# Minibinder variants against a bacterial DUF6884 domain-containing protein

Target sequence: MSAHHRVYLVSCVSQKTPYPNRAGDLYVSPLFRKARAYVLKSGSPWFILSAEHGLVHPDDVLDPYEKTLNNMRAAERRAWAEKVQYQMETMLPDADEIVLFAGQRYREYIESWLRRRFASVQVPMRGLQIGKQLQWLSENEPC

Starting minibinder: GEREERIRAELRELIEELFREYAGDPYVLEFLREMMSFAYHHSVQKIIETLEDLDEIGDPSIERLLRVARQ

Computed backbone of the complex, before any changes:
């Protein structure tokens, strides 16, 4: 029986510090800050889905960048997802469950791969309006 | 430019309307405070990108802001 191990994947946001920073500190928005607080409280491993770099560890030092998946064509988003799949194969620890705090553009071409590889994949904020997303992160406890 | 400043002013006016409309929802108010800061301090393009990052399923408040920003 697998231990209760989770790994969190958190998508980046457009607003960043104007200087290099650890990836976990680079992104500045209420949504990202609340997701970070949630995953830090969990004590579980977490990784960031970067439009520029793919999968990154929160301790990686990154320069601010302007790339966003929202401006990519589908072929470009698929290519990004293939890069992320390769990175996940080498970087993600074994776990029972993946929890995604990521928008549709970041999920769409990686979610099926995750569901084939992990016993459980959760997207707790799927379909929620912004107020409900912020509420979910503020009012729920990680296990 | 002059057009960009007009758009940002219209965004601030809409955000003030949204503050009144969502007065009972502290989480929407938190989002609106951040967007007001953006409407004072950032380009229209950055505002659009930030709104798009947050829009999971066509949120009515986000879509109203996007319509103004994209005009």
């Amino acid at each position: 029986m697998s231990a209760h191990h989770r790994v969190y994947l958190v998508s980046c946001v457009s607003q960043k510090t104007p200087y290099p920073n650890r990836a976990g500190d680079l992104y500045v928005s209420p949504l990202f800050r609340k997701a970070r607080a949630y995953v830090l409280k969990s004590g579980s491993p977490w990784f960031i889905l970067s439009a520029e770099h793919g999968l990154v560890h929160p301790d990686d030092v990154l320069d601010p960048y302007e790339k966003t998946l929202n401006n990519m064509r589908a072929a470009e988003r698929r290519a990004w997802a293939e890069k992320v799949q390769y990175q996940m194969e080498t970087m993600l620890p074994d776990a029972d469950e993946i929890v995604l705090f990521a928008g549709q553009r970041y999920r769409e071409y990686i979610e099926s791969w995750l569901r084939r590889r992990f016993a459980s994949v959760q997207v707790p904020m799927r379909g929620l309006q912004i107020g409900k997303q912020l509420q979910w992160l503020s009012e729920n406890e990680p296990c | 430019g002059e057009r960009e400043e007009r758009i940002r002013a219209e965004l601030r006016e809409l955000i003030e309307e949204l503050f009144r409309e969502y007065a009972g929802d502290p989480y929407v108010l938190e989002f609106l405070r951040e967007m007001m800061s953006f409407a004072y301090h950032h380009s229209v393009q950055k505002i659009i990108e930030t709104l798009e990052d947050l829009d999971e399923i066509g949120d009515p408040s986000i879509e109203r802001l996007l319509r103004v920003a994209r005009q």

All structures and effects described here are computed predictions, and real binding may differ.

## Glu34Lys

Glu34Lys reversed the charge of a binder residue in helix 2 that rested against target Pro30. The variant was predicted to be a far worse binder than its parent, the starting design. It could not be placed reliably on the target, so any explanation, such as repulsion from target Arg33, remained speculative.

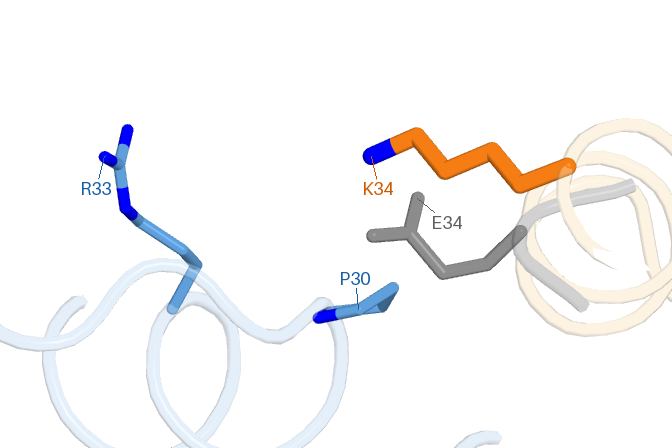
Glu34Lys near target Pro30 and Arg33, with the old side chain gray, the new one orange and target residues blue. The close-ups each come from a single predicted structure, whose polar contacts are dashed; the discussion ignores those that don't recur across predictions.

## Ser61Tyr

Ser61Tyr enlarged a helix 4 residue that only grazed target Ile130. The modelled interface was less stable than the parent's. The ring packed against Ile130, but contacts shifted along the neighbouring binder loop, where Glu56 left target Arg126. The added bulk may have disturbed that loop.

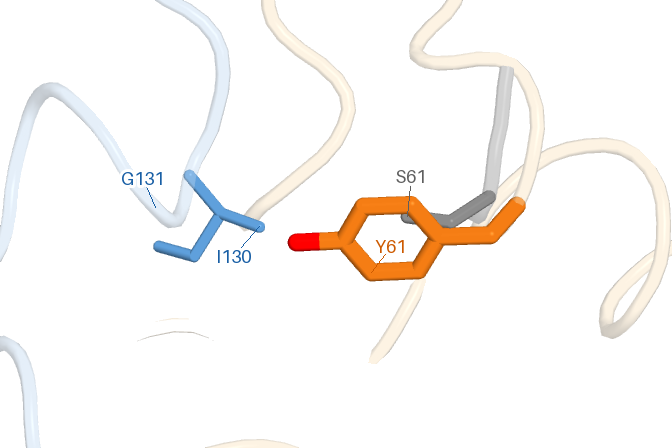
Ser61Tyr beside target Ile130 and Gly131.

## His42Glu

His42Glu put an acid at a binder loop position that brushed target Gln15. Compared with the parent, it showed a large loss of predicted affinity. The glutamate found no lasting partner, binder Lys46 lost its salt bridge to target Glu66, and binder Glu56 lost its hydrogen bond to target Gly127. Perhaps the new charge diverted the lysine.

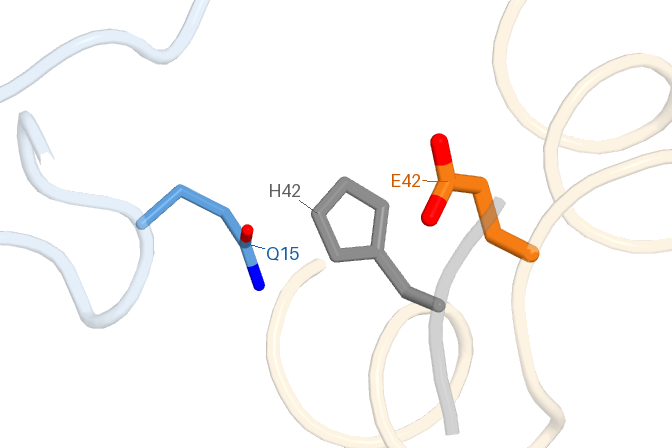
His42Glu beside target Gln15.

## Glu49Phe

Glu49Phe removed a helix 3 carboxylate lying near the like charge of target Glu66. Binding was expected to be weaker than the parent's. The ring lay against target Thr68 and Asn71, a polar patch that probably suited a large hydrophobe poorly.

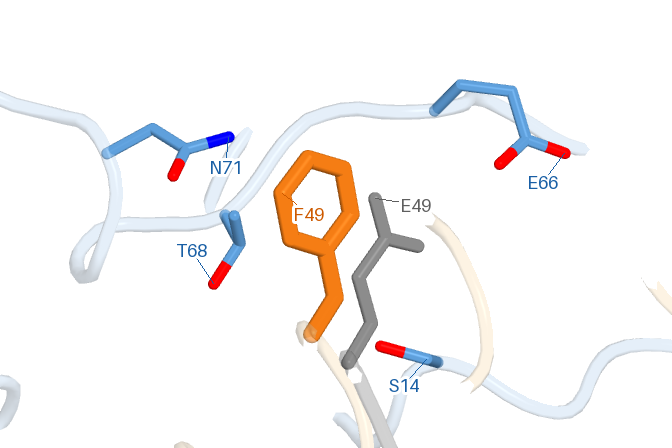
Glu49Phe among target Ser14, Glu66, Thr68 and Asn71.

## Tyr27Arg

Tyr27Arg replaced a helix 2 tyrosine that packed along target Gly131, Leu134, Gln135, Ser138 and Glu139, hydrogen-bonding to the last. The variant was modelled as a much worse binder. No dependable binding arrangement emerged; presumably a flexible, charged chain could not cover the target helix as the flat ring had.

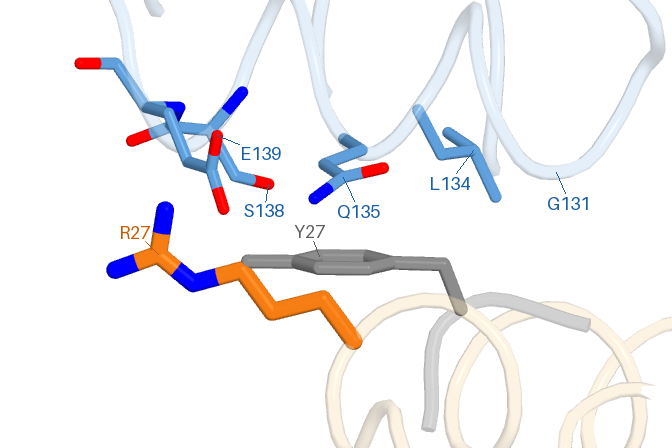
Tyr27Arg facing target Gly131, Leu134, Gln135, Ser138 and Glu139.

## Phe31Leu

Phe31Leu shrank a helix 2 side chain resting on target Ile130. The predicted interface was far less stable. Leucine still reached Ile130, but binder Tyr27 lost contact with target Gly131, and binder Glu56 lost interactions at target Arg126 and Gly127. A new salt bridge from binder Glu34 to target Arg33 did not compensate, suggesting that the ring helped seat the whole binder.

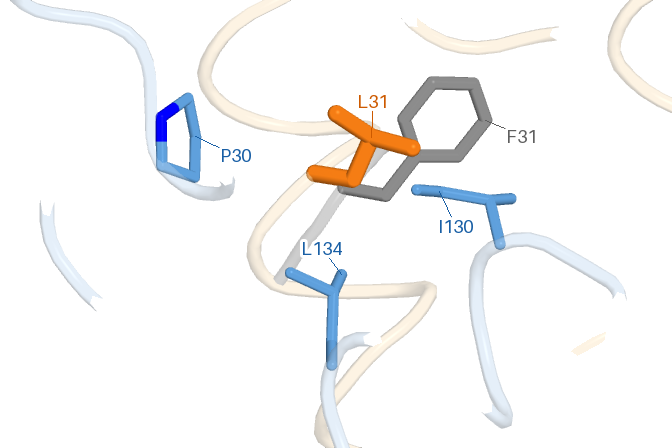
Phe31Leu near target Pro30, Ile130 and Leu134.

## Asp53Asn

Asp53Asn neutralized a helix 3 aspartate that touched target Val13 and hydrogen-bonded to target Asn70 and Ser14, including the serine's backbone. Computed affinity fell sharply against the parent. Asparagine kept only the bond to Asn70, probably because the site needed both carboxylate oxygens as acceptors.

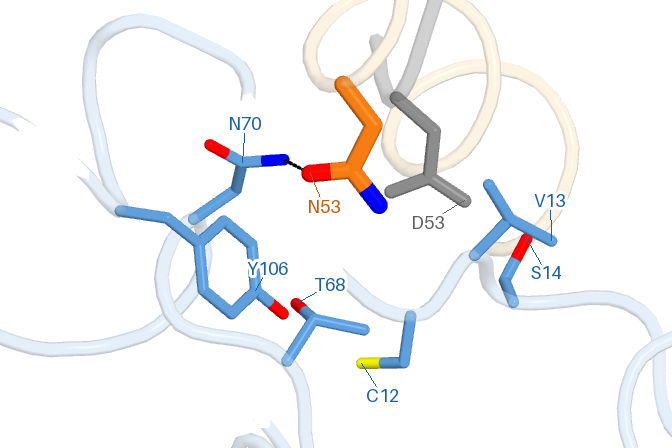
Asp53Asn among target Val13, Ser14 and Asn70.

## Phe38Met

Phe38Met exchanged a helix 2 ring lying against target Gln15 for a flexible thioether. The variant was expected to bind much more strongly and became the parent. Methionine touched the same glutamine, so the contacts did not explain the gain, though a slimmer chain may have fitted more easily.

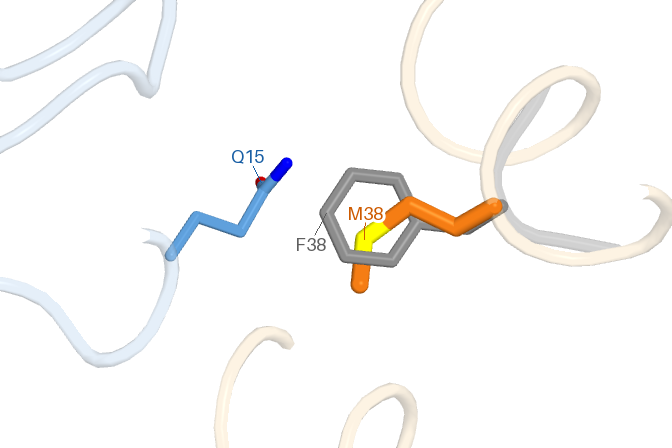
Phe38Met against target Gln15.

## Leu54Val

Leu54Val shortened a helix 3 residue that contacted target Leu31 and Ile130, with a backbone hydrogen bond to target Gln133. It was predicted to bind about as well as the parent, which was retained. Valine lost target Leu31 but kept the other partners, suggesting that the extra reach was dispensable.

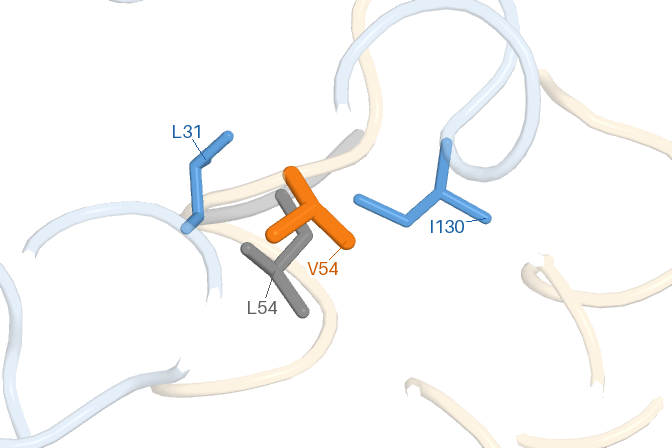
Leu54Val beside target Leu31 and Ile130.

## Asp59Trp

Asp59Trp replaced a binder loop residue that lay against target Gln129 and hydrogen-bonded to the backbone of target Ile130. The modelled interface was much less stable. Tryptophan touched both residues without making that bond, and binder Leu54 lost its contacts with target Leu31 and Gln133. Bulk was apparently no substitute for a well-placed acceptor.

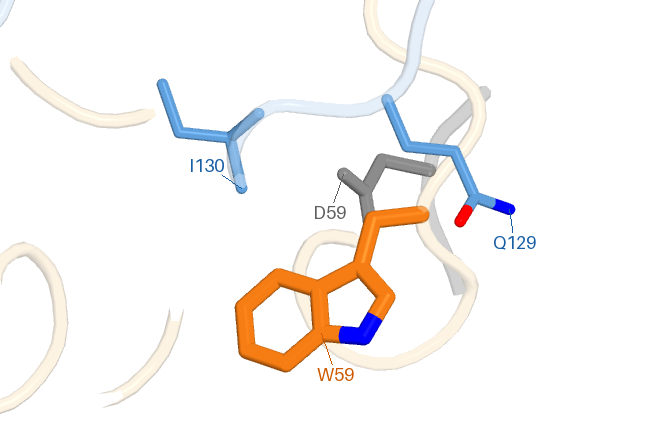
Asp59Trp beside target Gln129 and Ile130.

## Val28Leu

Val28Leu lengthened a helix 2 residue in marginal contact with target Gly131. Predicted affinity dropped below the parent's. Leucine merely skimmed target Ile130 and Gly131, while the binder's Leu54 backbone lost its bond to target Gln133, possibly through a small shift in seating.

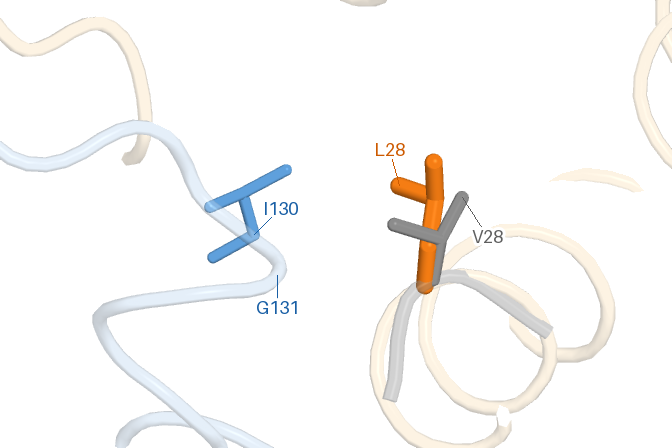
Val28Leu near target Ile130 and Gly131.

## Glu49Asn

Glu49Asn put a neutral amide where the binder's glutamate touched target Thr68, near target Glu66. Expected binding was on par with the parent, and the mutation was not kept. Asparagine only brushed target Ser14, Thr68, Asn70 and Asn71, so reduced repulsion may have balanced lost packing.

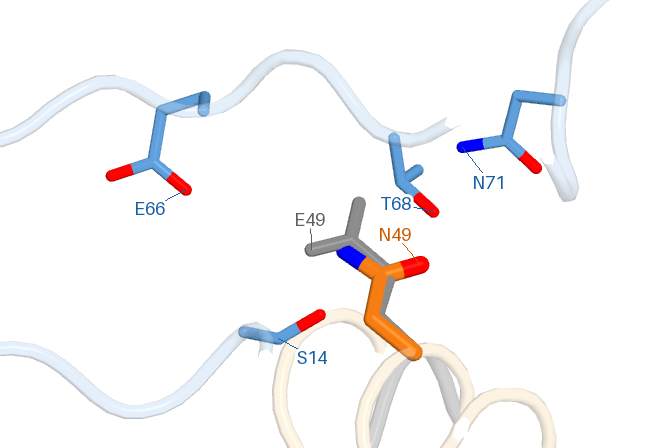
Glu49Asn among target Ser14, Glu66, Thr68 and Asn71.

## Glu34Ile

Glu34Ile removed a binder carboxylate that, in this parent, hydrogen-bonded to target Gln15 while the residue rested on target Pro30. The variant was a far worse binder in the prediction. Isoleucine preserved only the proline contact, which pointed to a need for the glutamate's polar end.

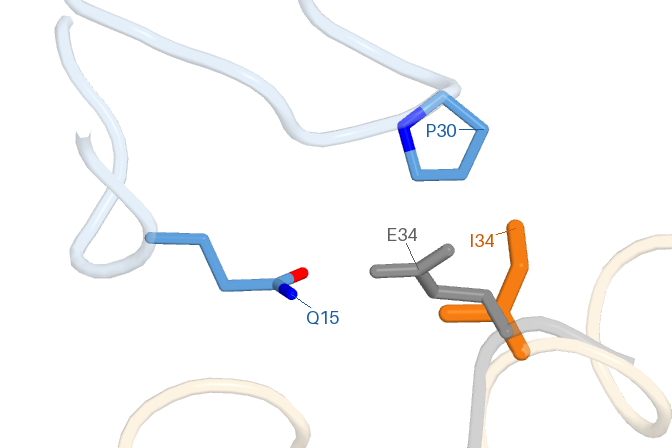
Glu34Ile beside target Gln15 and Pro30.

## Thr50His

Thr50His enlarged a helix 3 residue that scarcely reached target Ser14 and Gln15. The computed interface was about as stable as before, and the parent stayed. Histidine packed against Gln15 and bonded to Ser14 through its own backbone, but binder Lys46 stopped packing on that serine, perhaps cancelling the benefit.

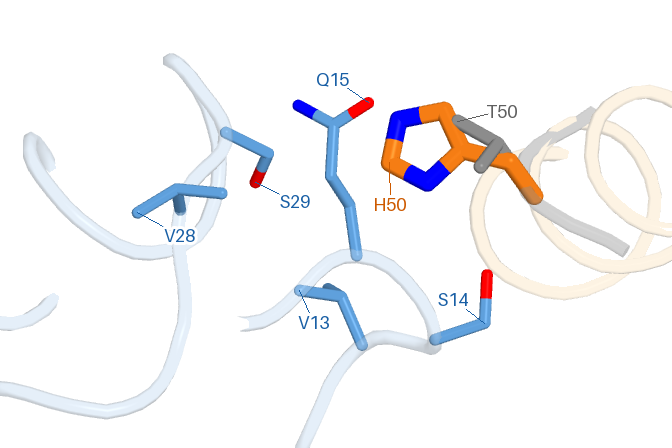
Thr50His near target Ser14, Gln15 and Ser29.

## Ser61Phe

Ser61Phe placed a nonpolar ring where the binder's serine lightly touched target Ile130. The variant showed a loss of predicted affinity. Phenylalanine packed on Ile130, but binder Lys46 lost its packing on target Ser14, and binder Leu54 its bond to target Gln133. As with tyrosine, the ring seemed to cost more elsewhere than it added locally.

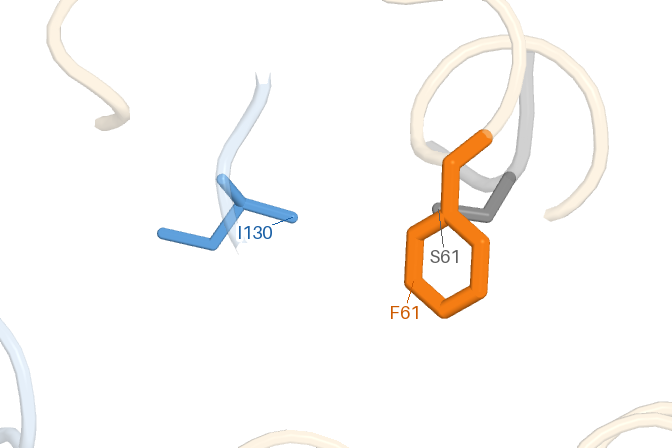
Ser61Phe against target Ile130.

## Asp53Thr

Asp53Thr substituted a branched alcohol for the binder carboxylate that engaged target Val13, Ser14 and Asn70. Binding was expected to be far weaker. Threonine made only glancing contacts with target Cys12, Val13 and Asn70. Together with the asparagine result, this suggested that polarity alone could not sustain the hydrogen bonds.

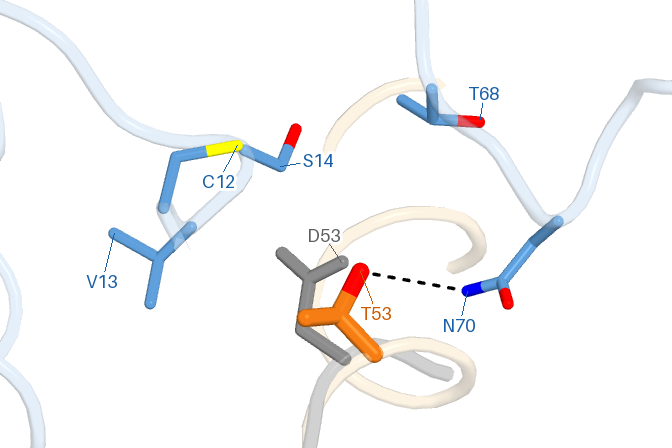
Asp53Thr among target Cys12, Val13, Ser14 and Asn70.

## Ile57Gly

Ile57Gly deleted a binder loop side chain that lay on target Gly127. The variant was predicted to be a better binder and became the parent. Glycine hardly touched Gly127, but new hydrogen bonds joined binder Glu56 to the target's Gln104 backbone, and the backbones of binder Gly58 and Glu49 to target Gln129 and Asn70, respectively. Glycine's conformational freedom probably let the loop settle more favorably.

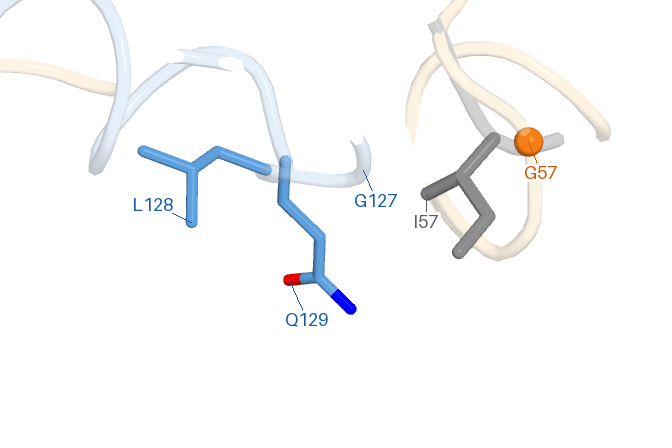
Ile57Gly beside target Gly127, Leu128 and Gln129.

## Glu49Asn revisited

Glu49Asn now replaced a binder glutamate that, still near target Glu66 and Thr68, also hydrogen-bonded to target Asn70 and Asn71. The modelled interface was about as stable as before, so glutamate stayed. Asparagine again made only faint contacts, and relief of charge repulsion may have offset the missing bonds.

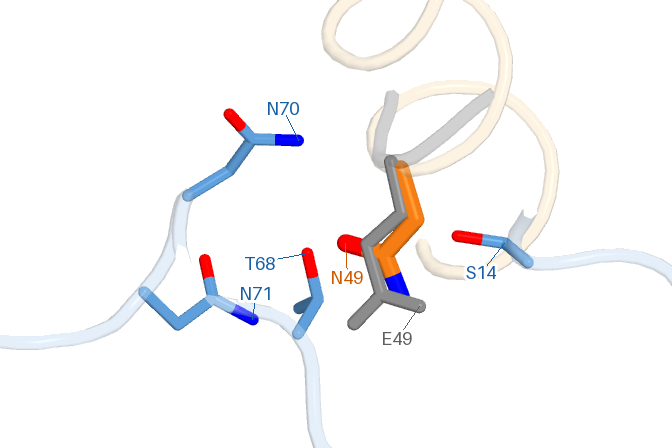
Glu49Asn among target Ser14, Thr68, Asn70 and Asn71.

## Glu52Arg

Glu52Arg reversed the charge of a helix 3 residue lying against target Asn70. Relative to the parent, computed affinity fell steeply. The complex was too uncertain for its contacts to offer a reason, though either the charge or the length of arginine could have interfered.

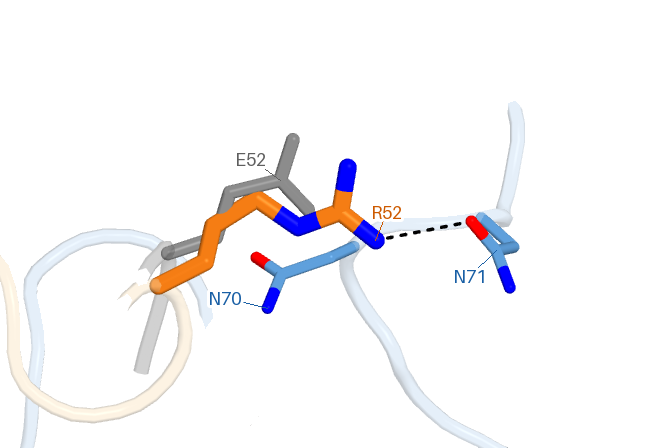
Glu52Arg near target Asn70 and Asn71.

## Phe38Met with Ile57Gly

The best design carried Phe38Met and Ile57Gly. Its interface was modelled with confidence, and its predicted binding was far better than that of the starting design.

Final sequence: GEREERIRAELRELIEELFREYAGDPYVLEFLREMMSMAYHHSVQKIIETLEDLDEGGDPSIERLLRVARQ

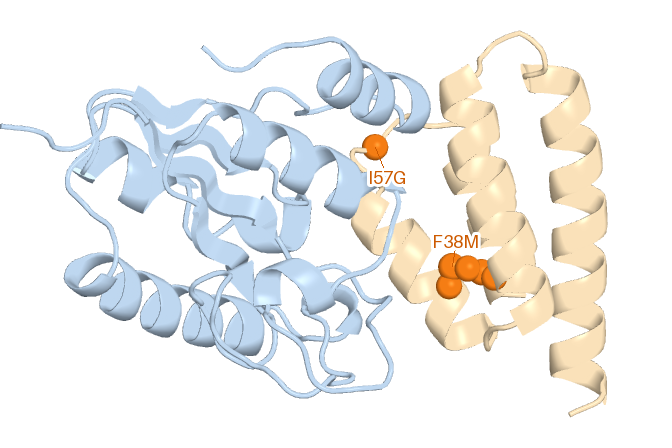
The final complex, with the target pale blue, the binder pale orange, and Phe38Met and Ile57Gly as orange spheres.

## What the predictions favored

The predictions favored aromatic binder residues at Tyr27 and Phe31, against the target helix running from Ile130 to Glu139, with leucine or valine at binder position 54. They also favored binder acids with specific partners: Asp53 at target Ser14 and Asn70, Asp59 at the target's Ile130 backbone, and Glu34 at target Gln15. Binder Glu30, Lys46 and Glu56 formed salt bridges with target Lys34, Glu66 and Arg107, respectively, although no mutation tested them directly.

Elsewhere on the binder, flexibility appeared useful, with methionine preferred at 38 and glycine at 57. Position 49 tolerated asparagine and position 50 histidine, without benefit. The models disfavored aromatic rings at 49, 59 and 61, a longer chain at 28, an acid at 42, and positive charge at 27, 34 or 52. Added packing was generally a poor trade when it displaced the hydrogen bonds that appeared to seat the binder.